Interviewer: Which surface of the archaeal large ribosomal subunit protein eL30 does this 75-residue minibinder cover?

The target reads: MNREDIRKELKKILNTGKVYYGVKQARKAIDRGEAKLIIVADNCPEKEEVQNWNIPKIMFDGDGIELGALCGKPFNVSVLTIVDEGEGRLLRMVK

The starting binder reads: GFSDLANLYIPYDAEDVEASRREARRLLRGFSLEDLIELARIYREGAAEVGEDITNDPQFRFAMTVILRRILELA

A model of the two together, with the target as the first chain:
């Protein structure tokens, strides 16, 4: 899955679905059973913890600044948790 | 526009705060007061949305500080 495919589907998810930002919100979403998919920046400080979570994951080919930009945020985003894809179809692309 | 402001990353280097401040001033000088107020709103909404993961982030704090200082200079 390339960066352009992730960008297209992520934009749909952001507009029509539900996401959480950050590792602390990701932990809570996992504990609540809400987390469907995790997107992880390549420089995520908690990468080892995140990689061991039993949730489908996309290891994003870019740092947290780049992931933040894809989310329309002018700041670092290390982890993005997808709770509801809305019109996006990103989860079915993950193996 | 909104998408342009949402893509404005303000770099912060804890090893050289003065250089970071100079670069931030250079980046922000071209924006109107209205744009800066909108940028501050985007940061405030980000803090509410993301919480401790970014309110404790040094770059986030630095960026908010320099944005607000620039607003005060223009007000």
């Amino acid at each position: 899955m390339n960066r352009e495919d992730i960008r297209k589907e992520l934009k749909k998810i952001l507009n029509t679905g539900k996401v959480y930002y950050g590792v602390k919100q990701a932990r809570k979403a996992i504990d609540r059973g809400e987390a469907k998919l995790i997107i992880v920046a390549d420089n995520c400080p908690e990468k080892e913890e995140v990689q061991n979570w039993n949730i489908p994951k996309i290891m994003f080919d870019g740092d947290g600044i780049e992931l933040g930009a894809l989310c329309g945020k002018p700041f670092n985003v290390s982890v993005l948790t997808i709770v509801d894809e809305g019109e996006g179809r990103l989860l079915r692309m993950v193996k | 526009g909104f998408s342009d402001l949402a893509n404005l990353y303000i770099p912060y280097d804890a090893e050289d705060v003065e250089a970071s401040r100079r670069e931030a001033r250079r980046l922000l000088r071209g924006f109107s007061l209205e744009d800066l107020i909108e940028l501050a709103r985007i940061y405030r909404e980000g803090a509410a949305e993301v919480g401790e993961d970014i309110t404790n982030d040094p770059q986030f704090r630095f960026a908010m500080t320099v944005i607000l200082r620039r607003i005060l200079e223009l007000a």

Designer: Two neighbouring patches. On one, the target's Pro74 and Phe75 form a hydrophobic loop, met by binder residues including Tyr9, Ile42, Tyr43 and Ile54. On the other, target Tyr21 through Gln25 run from a strand into a helix, facing binder Glu49, Val50 and Asp53. All structures and outcomes here are computed, not measured. Each mutant is compared with the template, meaning the best design so far.

Interviewer: How does a binder with glutamine in place of Asn7, proline in place of Val17 and glutamate in place of Asp53 rank against the start?

Designer: Above it in predicted binding, so it becomes the template. In the binder's opening loop, Gln7 hydrogen-bonds to the backbone of target Ala69, which asparagine only grazes. Glu53, in helix 3, keeps aspartate's hydrogen bonds to the backbone of target Val23 and Lys24. Position 17 makes no lasting contact. No single swap can take the credit.

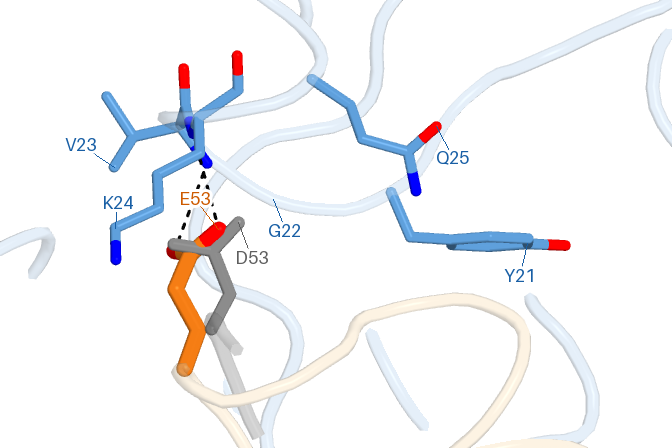
Glutamate (orange) in place of Asp53 (gray), with target Tyr21 through Gln25 in blue. The close-ups each come from a single predicted structure, whose polar contacts are dashed; the text counts only contacts that most of the models share.

Interviewer: Is weaker binding expected with asparagine in place of Gln59?

Designer: Yes, weaker binding is predicted, so Gln59 stays. From helix 4 it brushes target Pro74 and Phe75, which the shorter asparagine seems unable to reach. Binder Tyr9 also loses Phe75, and binder Glu49 loses a hydrogen bond to target Gln25.

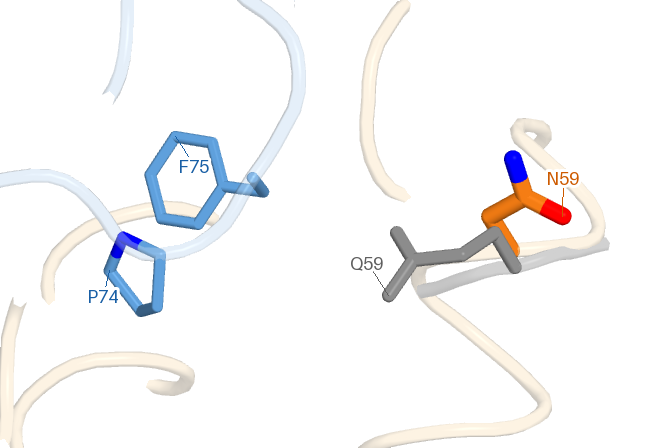
Asparagine in place of Gln59, with target Pro74 and Phe75.

Interviewer: Would valine in place of Leu8 and leucine in place of Ile54 help or hurt?

Designer: Help, by prediction, and both carry forward. Loop position 8 still skims target Pro74, and position 54 in helix 3 still rests against target Phe75. Leucine's branching may suit that ring better, but the contacts don't explain the gain.

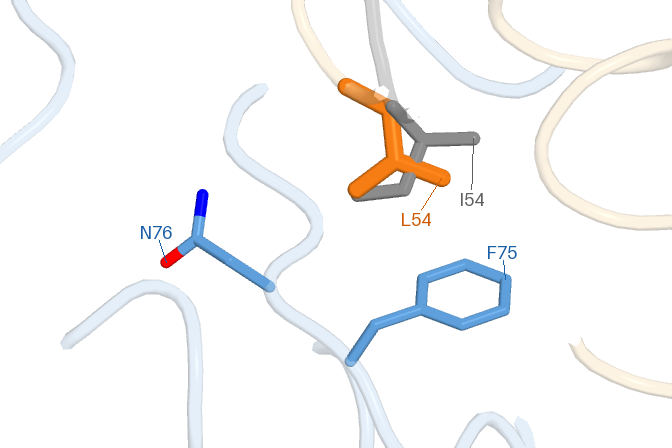
Leucine in place of Ile54, with target Phe75 and Asn76.

Interviewer: Does proline in place of Asp4 undermine what the template does well?

Designer: No, it is predicted to keep pace, and the template stands. Neither residue holds on to the target from this loop position. Binder Phe2 gains contact with target Cys71 and Gly72, without evident benefit.

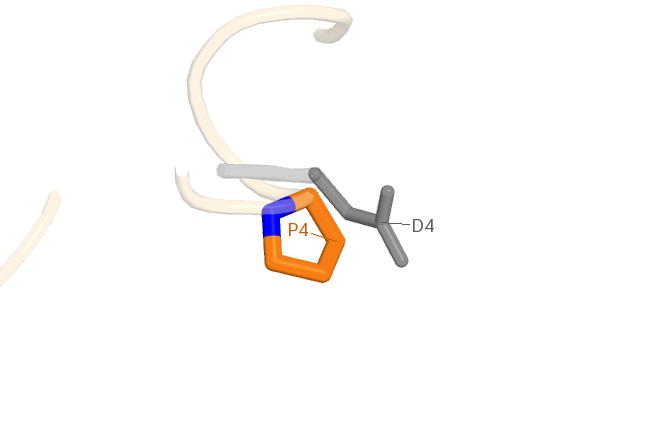
Proline in place of Asp4, with no target residue near enough to draw.

Interviewer: Is the binder worse with asparagine in place of Leu39, isoleucine in place of Gly46 and glutamine in place of Glu53?

Designer: Yes, far worse in the prediction, and the mutant is dropped. It cannot be placed reliably on the target, so its contacts are unknown. In the template's helix 2, Leu39 lies against target Pro74 and Gly46 grazes Phe75. Lost hydrophobic contact, crowding at 46 or the missing charge at 53 could each contribute.

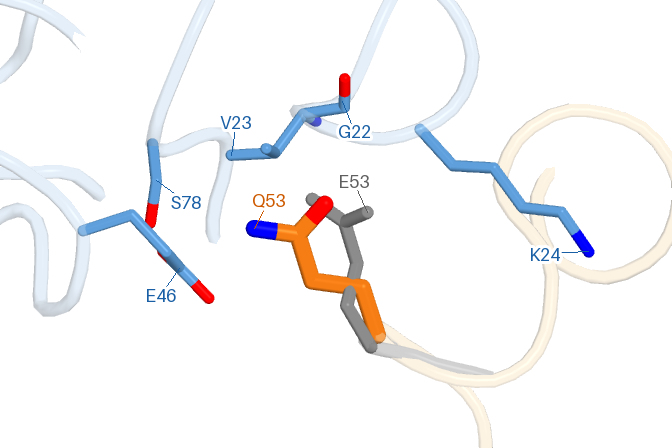
Glutamine in place of Glu53, laid onto the template's pose, with target Val23, Lys24 and Glu46.

Interviewer: Does methionine in place of Val50 raise, lower or preserve predicted binding?

Designer: It raises predicted binding and joins the template. From helix 2, valine reaches only target Tyr21, while the longer, flexible methionine also meets Gly22 and Phe75, apparently bridging the patches. Binder Tyr43 gains contact with Phe75 as binder Phe60 loses it. Binder Glu49 trades its salt bridge with target Lys73 for hydrogen bonds to Tyr21 and Gln25.

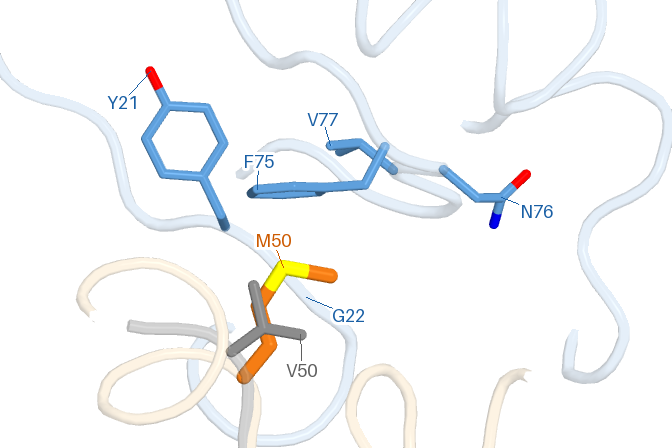
Methionine in place of Val50, with target Tyr21, Gly22 and Phe75.

Interviewer: Where does isoleucine in place of Leu39 rank?

Designer: Below the template in modelled binding, so leucine stays. Position 39 loses its hold on target Pro74, and binder Ala6 comes off target Gly72. Isoleucine is similarly hydrophobic but branches closer to the backbone, which suggests that shape matters here.

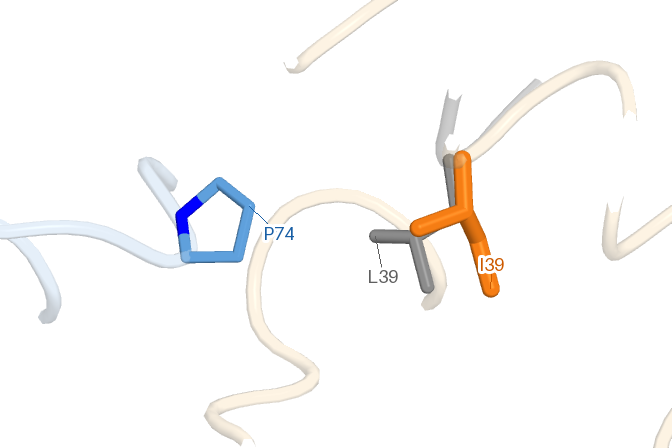
Isoleucine in place of Leu39, with target Pro74.

Interviewer: Is serine in place of Ala6 expected to weaken binding?

Designer: No, comparable binding is expected, and Ala6 remains. Serine keeps this loop's contact with target Gly72 and adds a hydrogen bond to its backbone. That bond may merely repay the cost of displacing water.

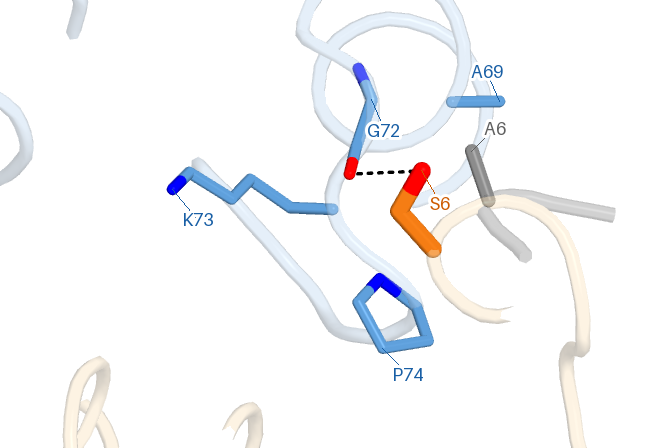
Serine in place of Ala6, with target Ala69, Gly72, Lys73 and Pro74.

Interviewer: Do valine in place of Pro17 and aspartate in place of Arg41 help or hurt?

Designer: Neither, really, in the prediction, so the template is unchanged. These positions, in helices 1 and 2, have no stable target contact before or after, which probably explains why even a charge reversal is tolerated.

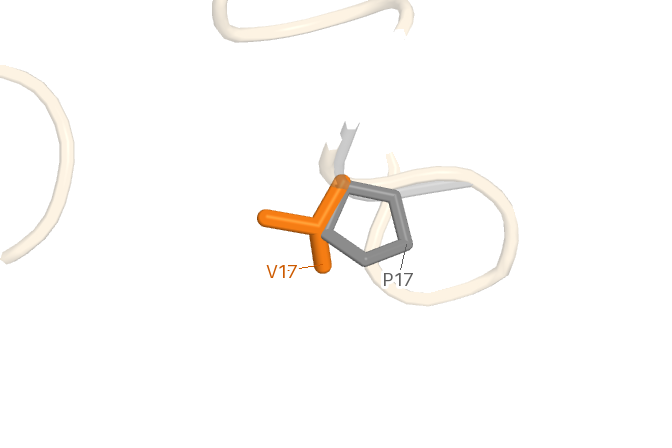
Valine in place of Pro17, with no target residue near enough to draw.

Interviewer: Do leucine in place of Ile42 and arginine in place of Glu49 undermine the template?

Designer: Yes, predicted binding falls sharply, and neither is kept. No trustworthy bound arrangement emerges. In the template's helix 2, Ile42 presses on target Pro74, while Glu49 lies against Tyr21 and Gln25 and hydrogen-bonds to both. A long, positive arginine could disrupt that network, though leucine may share the blame.

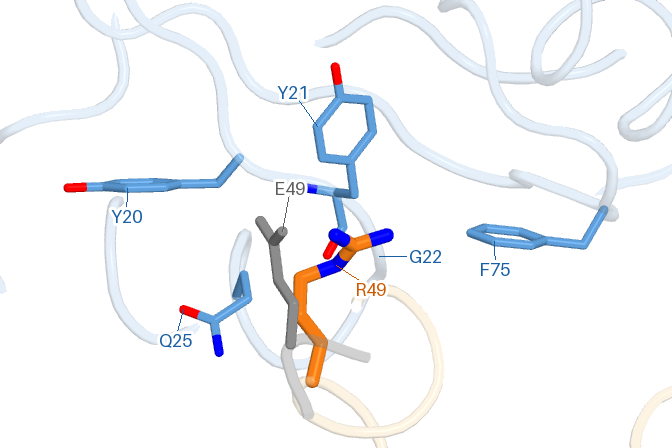
Arginine in place of Glu49, laid onto the template's pose, with target Tyr20, Tyr21 and Gln25.

Interviewer: Is the binder worse with methionine in place of Leu5 and lysine in place of Glu49?

Designer: Yes, it is predicted to bind far worse, so the template holds. Again its placement is uncertain. Leu5, in the loop, only skims target Pro74, so suspicion falls on position 49. Both mutants with a positive charge there fare badly, although neither isolates that swap.

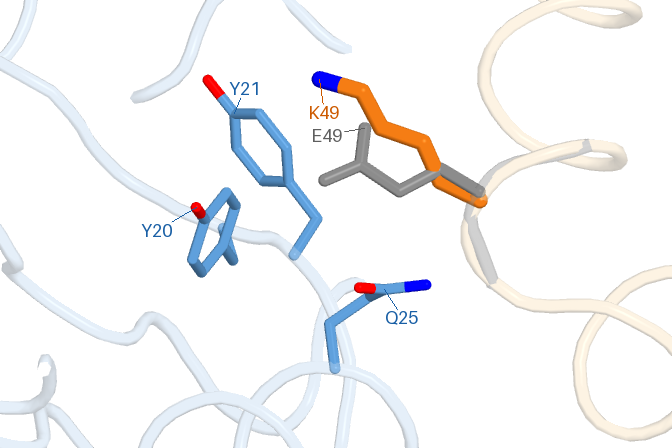
Lysine in place of Glu49, laid onto the template's pose, with target Tyr20, Tyr21 and Gln25.

Interviewer: Do tryptophan in place of Ala6 and methionine in place of Val8 raise, lower or preserve predicted binding?

Designer: They preserve computed binding and aren't adopted. Alanine sits against target Gly72, whereas tryptophan only brushes Gly72, Lys73 and Pro74. Position 8 grazes Pro74 either way. This edge seems to accommodate bulk without rewarding it.

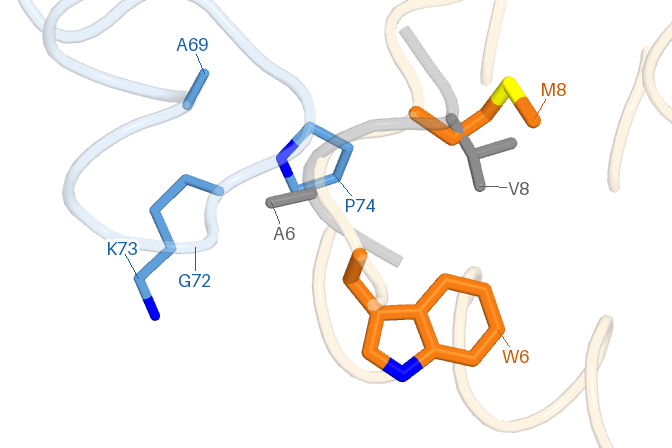
Tryptophan in place of Ala6 and methionine in place of Val8, with target Gly72, Lys73 and Pro74.

Interviewer: How does glutamine in place of Glu53 rank on its own?

Designer: Far below the template in predicted binding, so glutamate stays. The mutant has no dependable docking position. Glu53 hydrogen-bonds to the backbone of target Val23 and Lys24 at the start of a helix, where exposed amide groups generally welcome a negative charge. Glutamine is similar in size but neutral, so the charge appears essential. This swap could also account for the earlier triple mutant's decline.

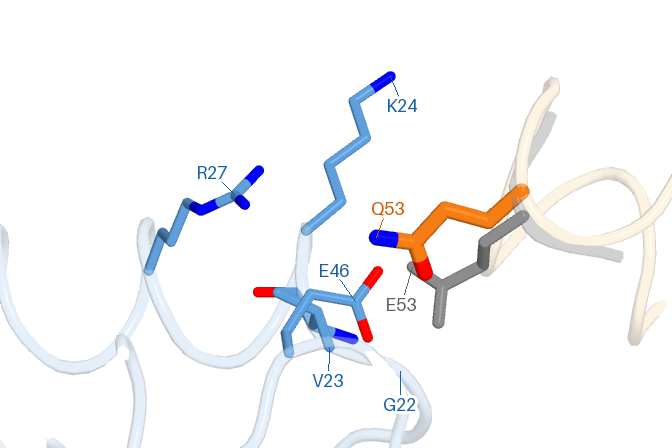
Glutamine in place of Glu53, laid onto the template's pose, with target Gly22, Val23, Lys24 and Arg27.

Interviewer: Is weaker binding expected with arginine in place of Tyr9, valine in place of Pro17 and aspartate in place of Glu53?

Designer: Yes, much weaker binding is predicted, and none carries forward. Tyr9, in the loop, covers target Ile65 and Phe75; arginine instead meets Ala69, Pro74 and the backbone of Lys73. Asp53 keeps the backbone hydrogen bonds but sits near the like-charged target Glu46. Binder Glu49 also loses its bond to target Tyr21. Lost aromatic contact and charge repulsion are both plausible causes.

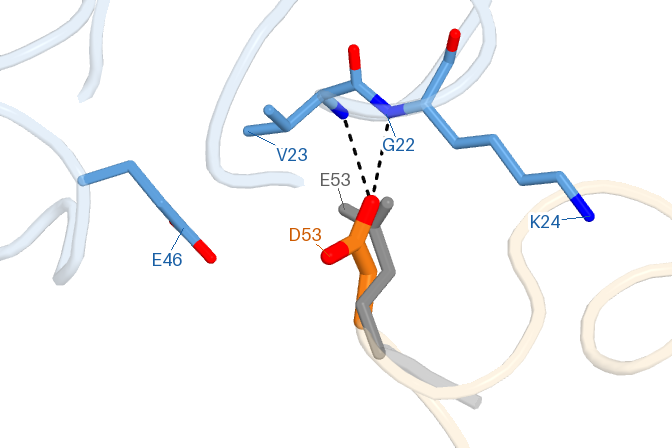
Aspartate in place of Glu53, with target Gly22, Val23, Lys24 and Glu46.

Interviewer: Would proline in place of Leu5 help or hurt?

Designer: It is predicted to help, and it enters the template. Both residues touch target Pro74 only lightly, so the contacts offer no explanation. Proline restricts the backbone and might steady the loop in a useful shape.

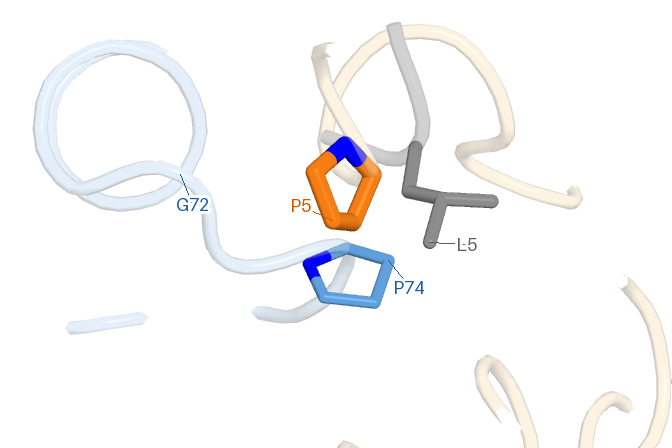
Proline in place of Leu5, with target Gly72 and Pro74.

Interviewer: Does threonine in place of Leu39 undermine the template?

Designer: Yes, modelled binding weakens, and leucine remains. As with isoleucine, position 39 lets go of target Pro74 and binder Ala6 loses target Gly72. Both replacements branch next to the backbone, so leucine's reach seems the likelier explanation than polarity alone.

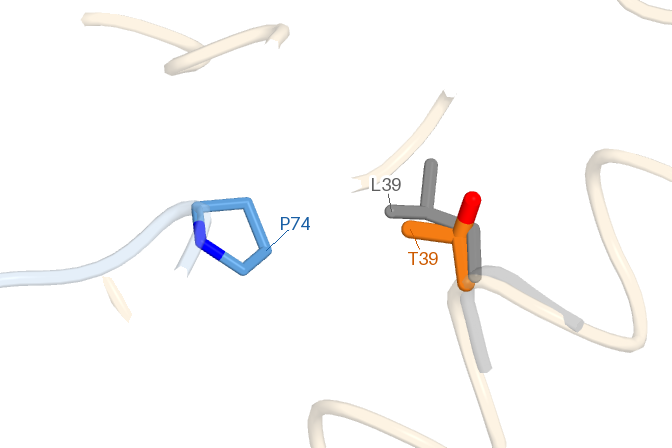
Threonine in place of Leu39, with target Pro74.

Interviewer: Is the binder worse with valine in place of Met50?

Designer: Yes, it is expected to bind worse, so methionine stays. Valine keeps target Tyr21 but gives up Gly22 and Phe75. This reversal supports the idea that spanning the patches is what methionine contributes.

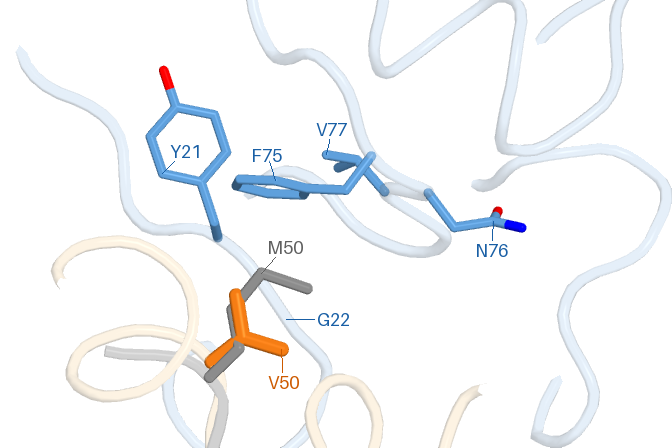
Valine in place of Met50, with target Tyr21, Gly22 and Phe75.

Interviewer: Do aspartate in place of Ala6, tryptophan in place of Tyr9 and threonine in place of Glu53 raise, lower or preserve modelled binding?

Designer: They lower predicted binding greatly and are discarded. No reliable complex emerges. In the template, Ala6 nestles against target Ala69, Gly72 and Lys73, and Tyr9 against Ile65, Pro74 and Phe75. Added charge or bulk could disturb those contacts, but losing the carboxylate at 53 may be enough.

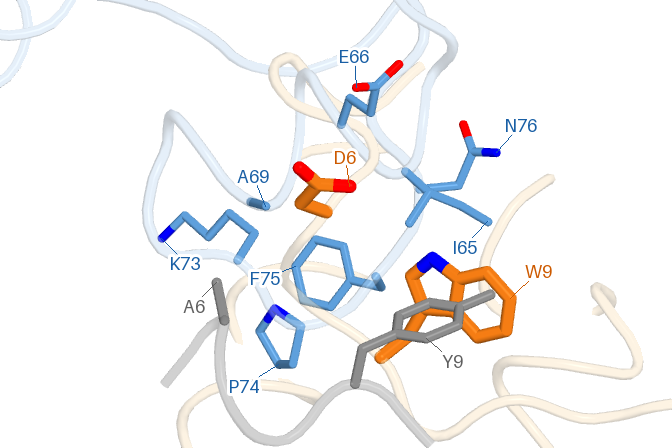
Aspartate in place of Ala6 and tryptophan in place of Tyr9, laid onto the template's pose, with target Ile65, Ala69, Pro74 and Phe75.

Interviewer: Where does isoleucine in place of Leu54 rank?

Designer: Below the template in computed binding, so leucine is retained. Both contact target Phe75, but their neighbours shift. With isoleucine, binder Met50 loses target Gly22, and binder Glu49 loses its Tyr21 hydrogen bond and its packing against Gln25. Glu49 regains the salt bridge to target Lys73 and binder Phe60 returns to Phe75, apparently without compensating. Leucine may work by positioning its neighbours.

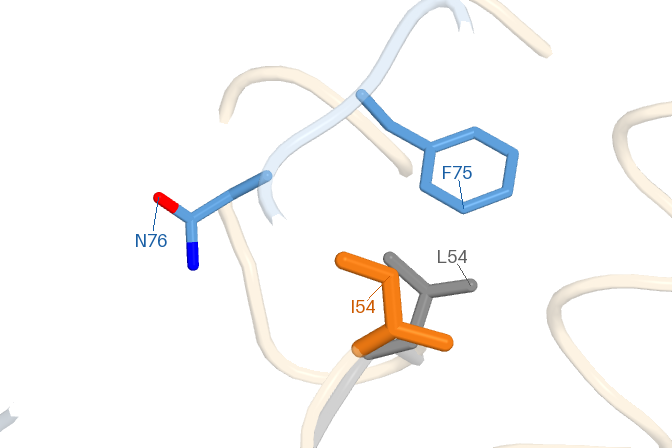
Isoleucine in place of Leu54, with target Phe75 and Asn76.

Interviewer: Which design comes out best overall?

Designer: The template carrying Pro5, Gln7, Val8, Pro17, Met50, Glu53 and Leu54. It is predicted to bind far better than the start, and its interface is modelled with confidence.

Its sequence reads: GFSDPAQVYIPYDAEDPEASRREARRLLRGFSLEDLIELARIYREGAAEMGEELTNDPQFRFAMTVILRRILELA

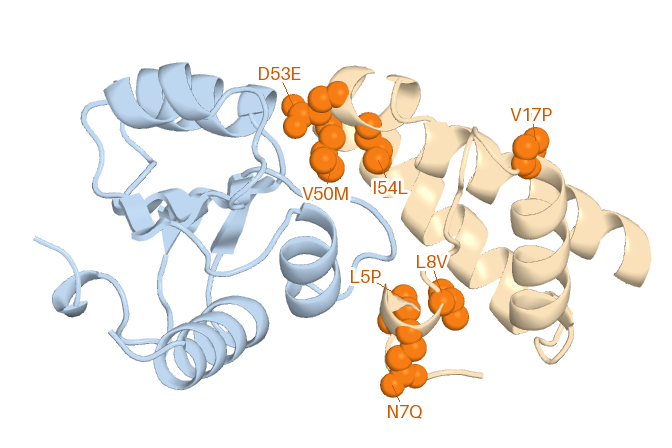
The whole final complex, with the target pale blue, the binder pale orange and side chains that differ from the start as orange spheres.

Interviewer: So what does this target want from a binder?

Designer: The predictions favor a negative charge at binder position 53, facing the backbone of target Val23 and Lys24. Glutamate appears preferable to aspartate, though they are never compared alone. They also favor a long, flexible methionine at 50 spanning target Tyr21, Gly22 and Phe75, with leucine at 54 against Phe75 and glutamate at 49 against Tyr21 and Gln25.

Around target Pro74 and Phe75, they favor hydrophobic and aromatic cover from binder Leu39, Tyr9, Ile42 and Tyr43, although of these only Leu39 is swapped on its own. At the margins, proline at 5 and glutamine at 59 are preferred despite their light contacts, while position 6 tolerates alanine, serine or tryptophan.

They disfavor a neutral residue at 53, branching next to the backbone at 39, 50 or 54, and probably a positive charge at 49. An extra hydrogen bond or more bulk at the rim does not by itself improve predicted binding.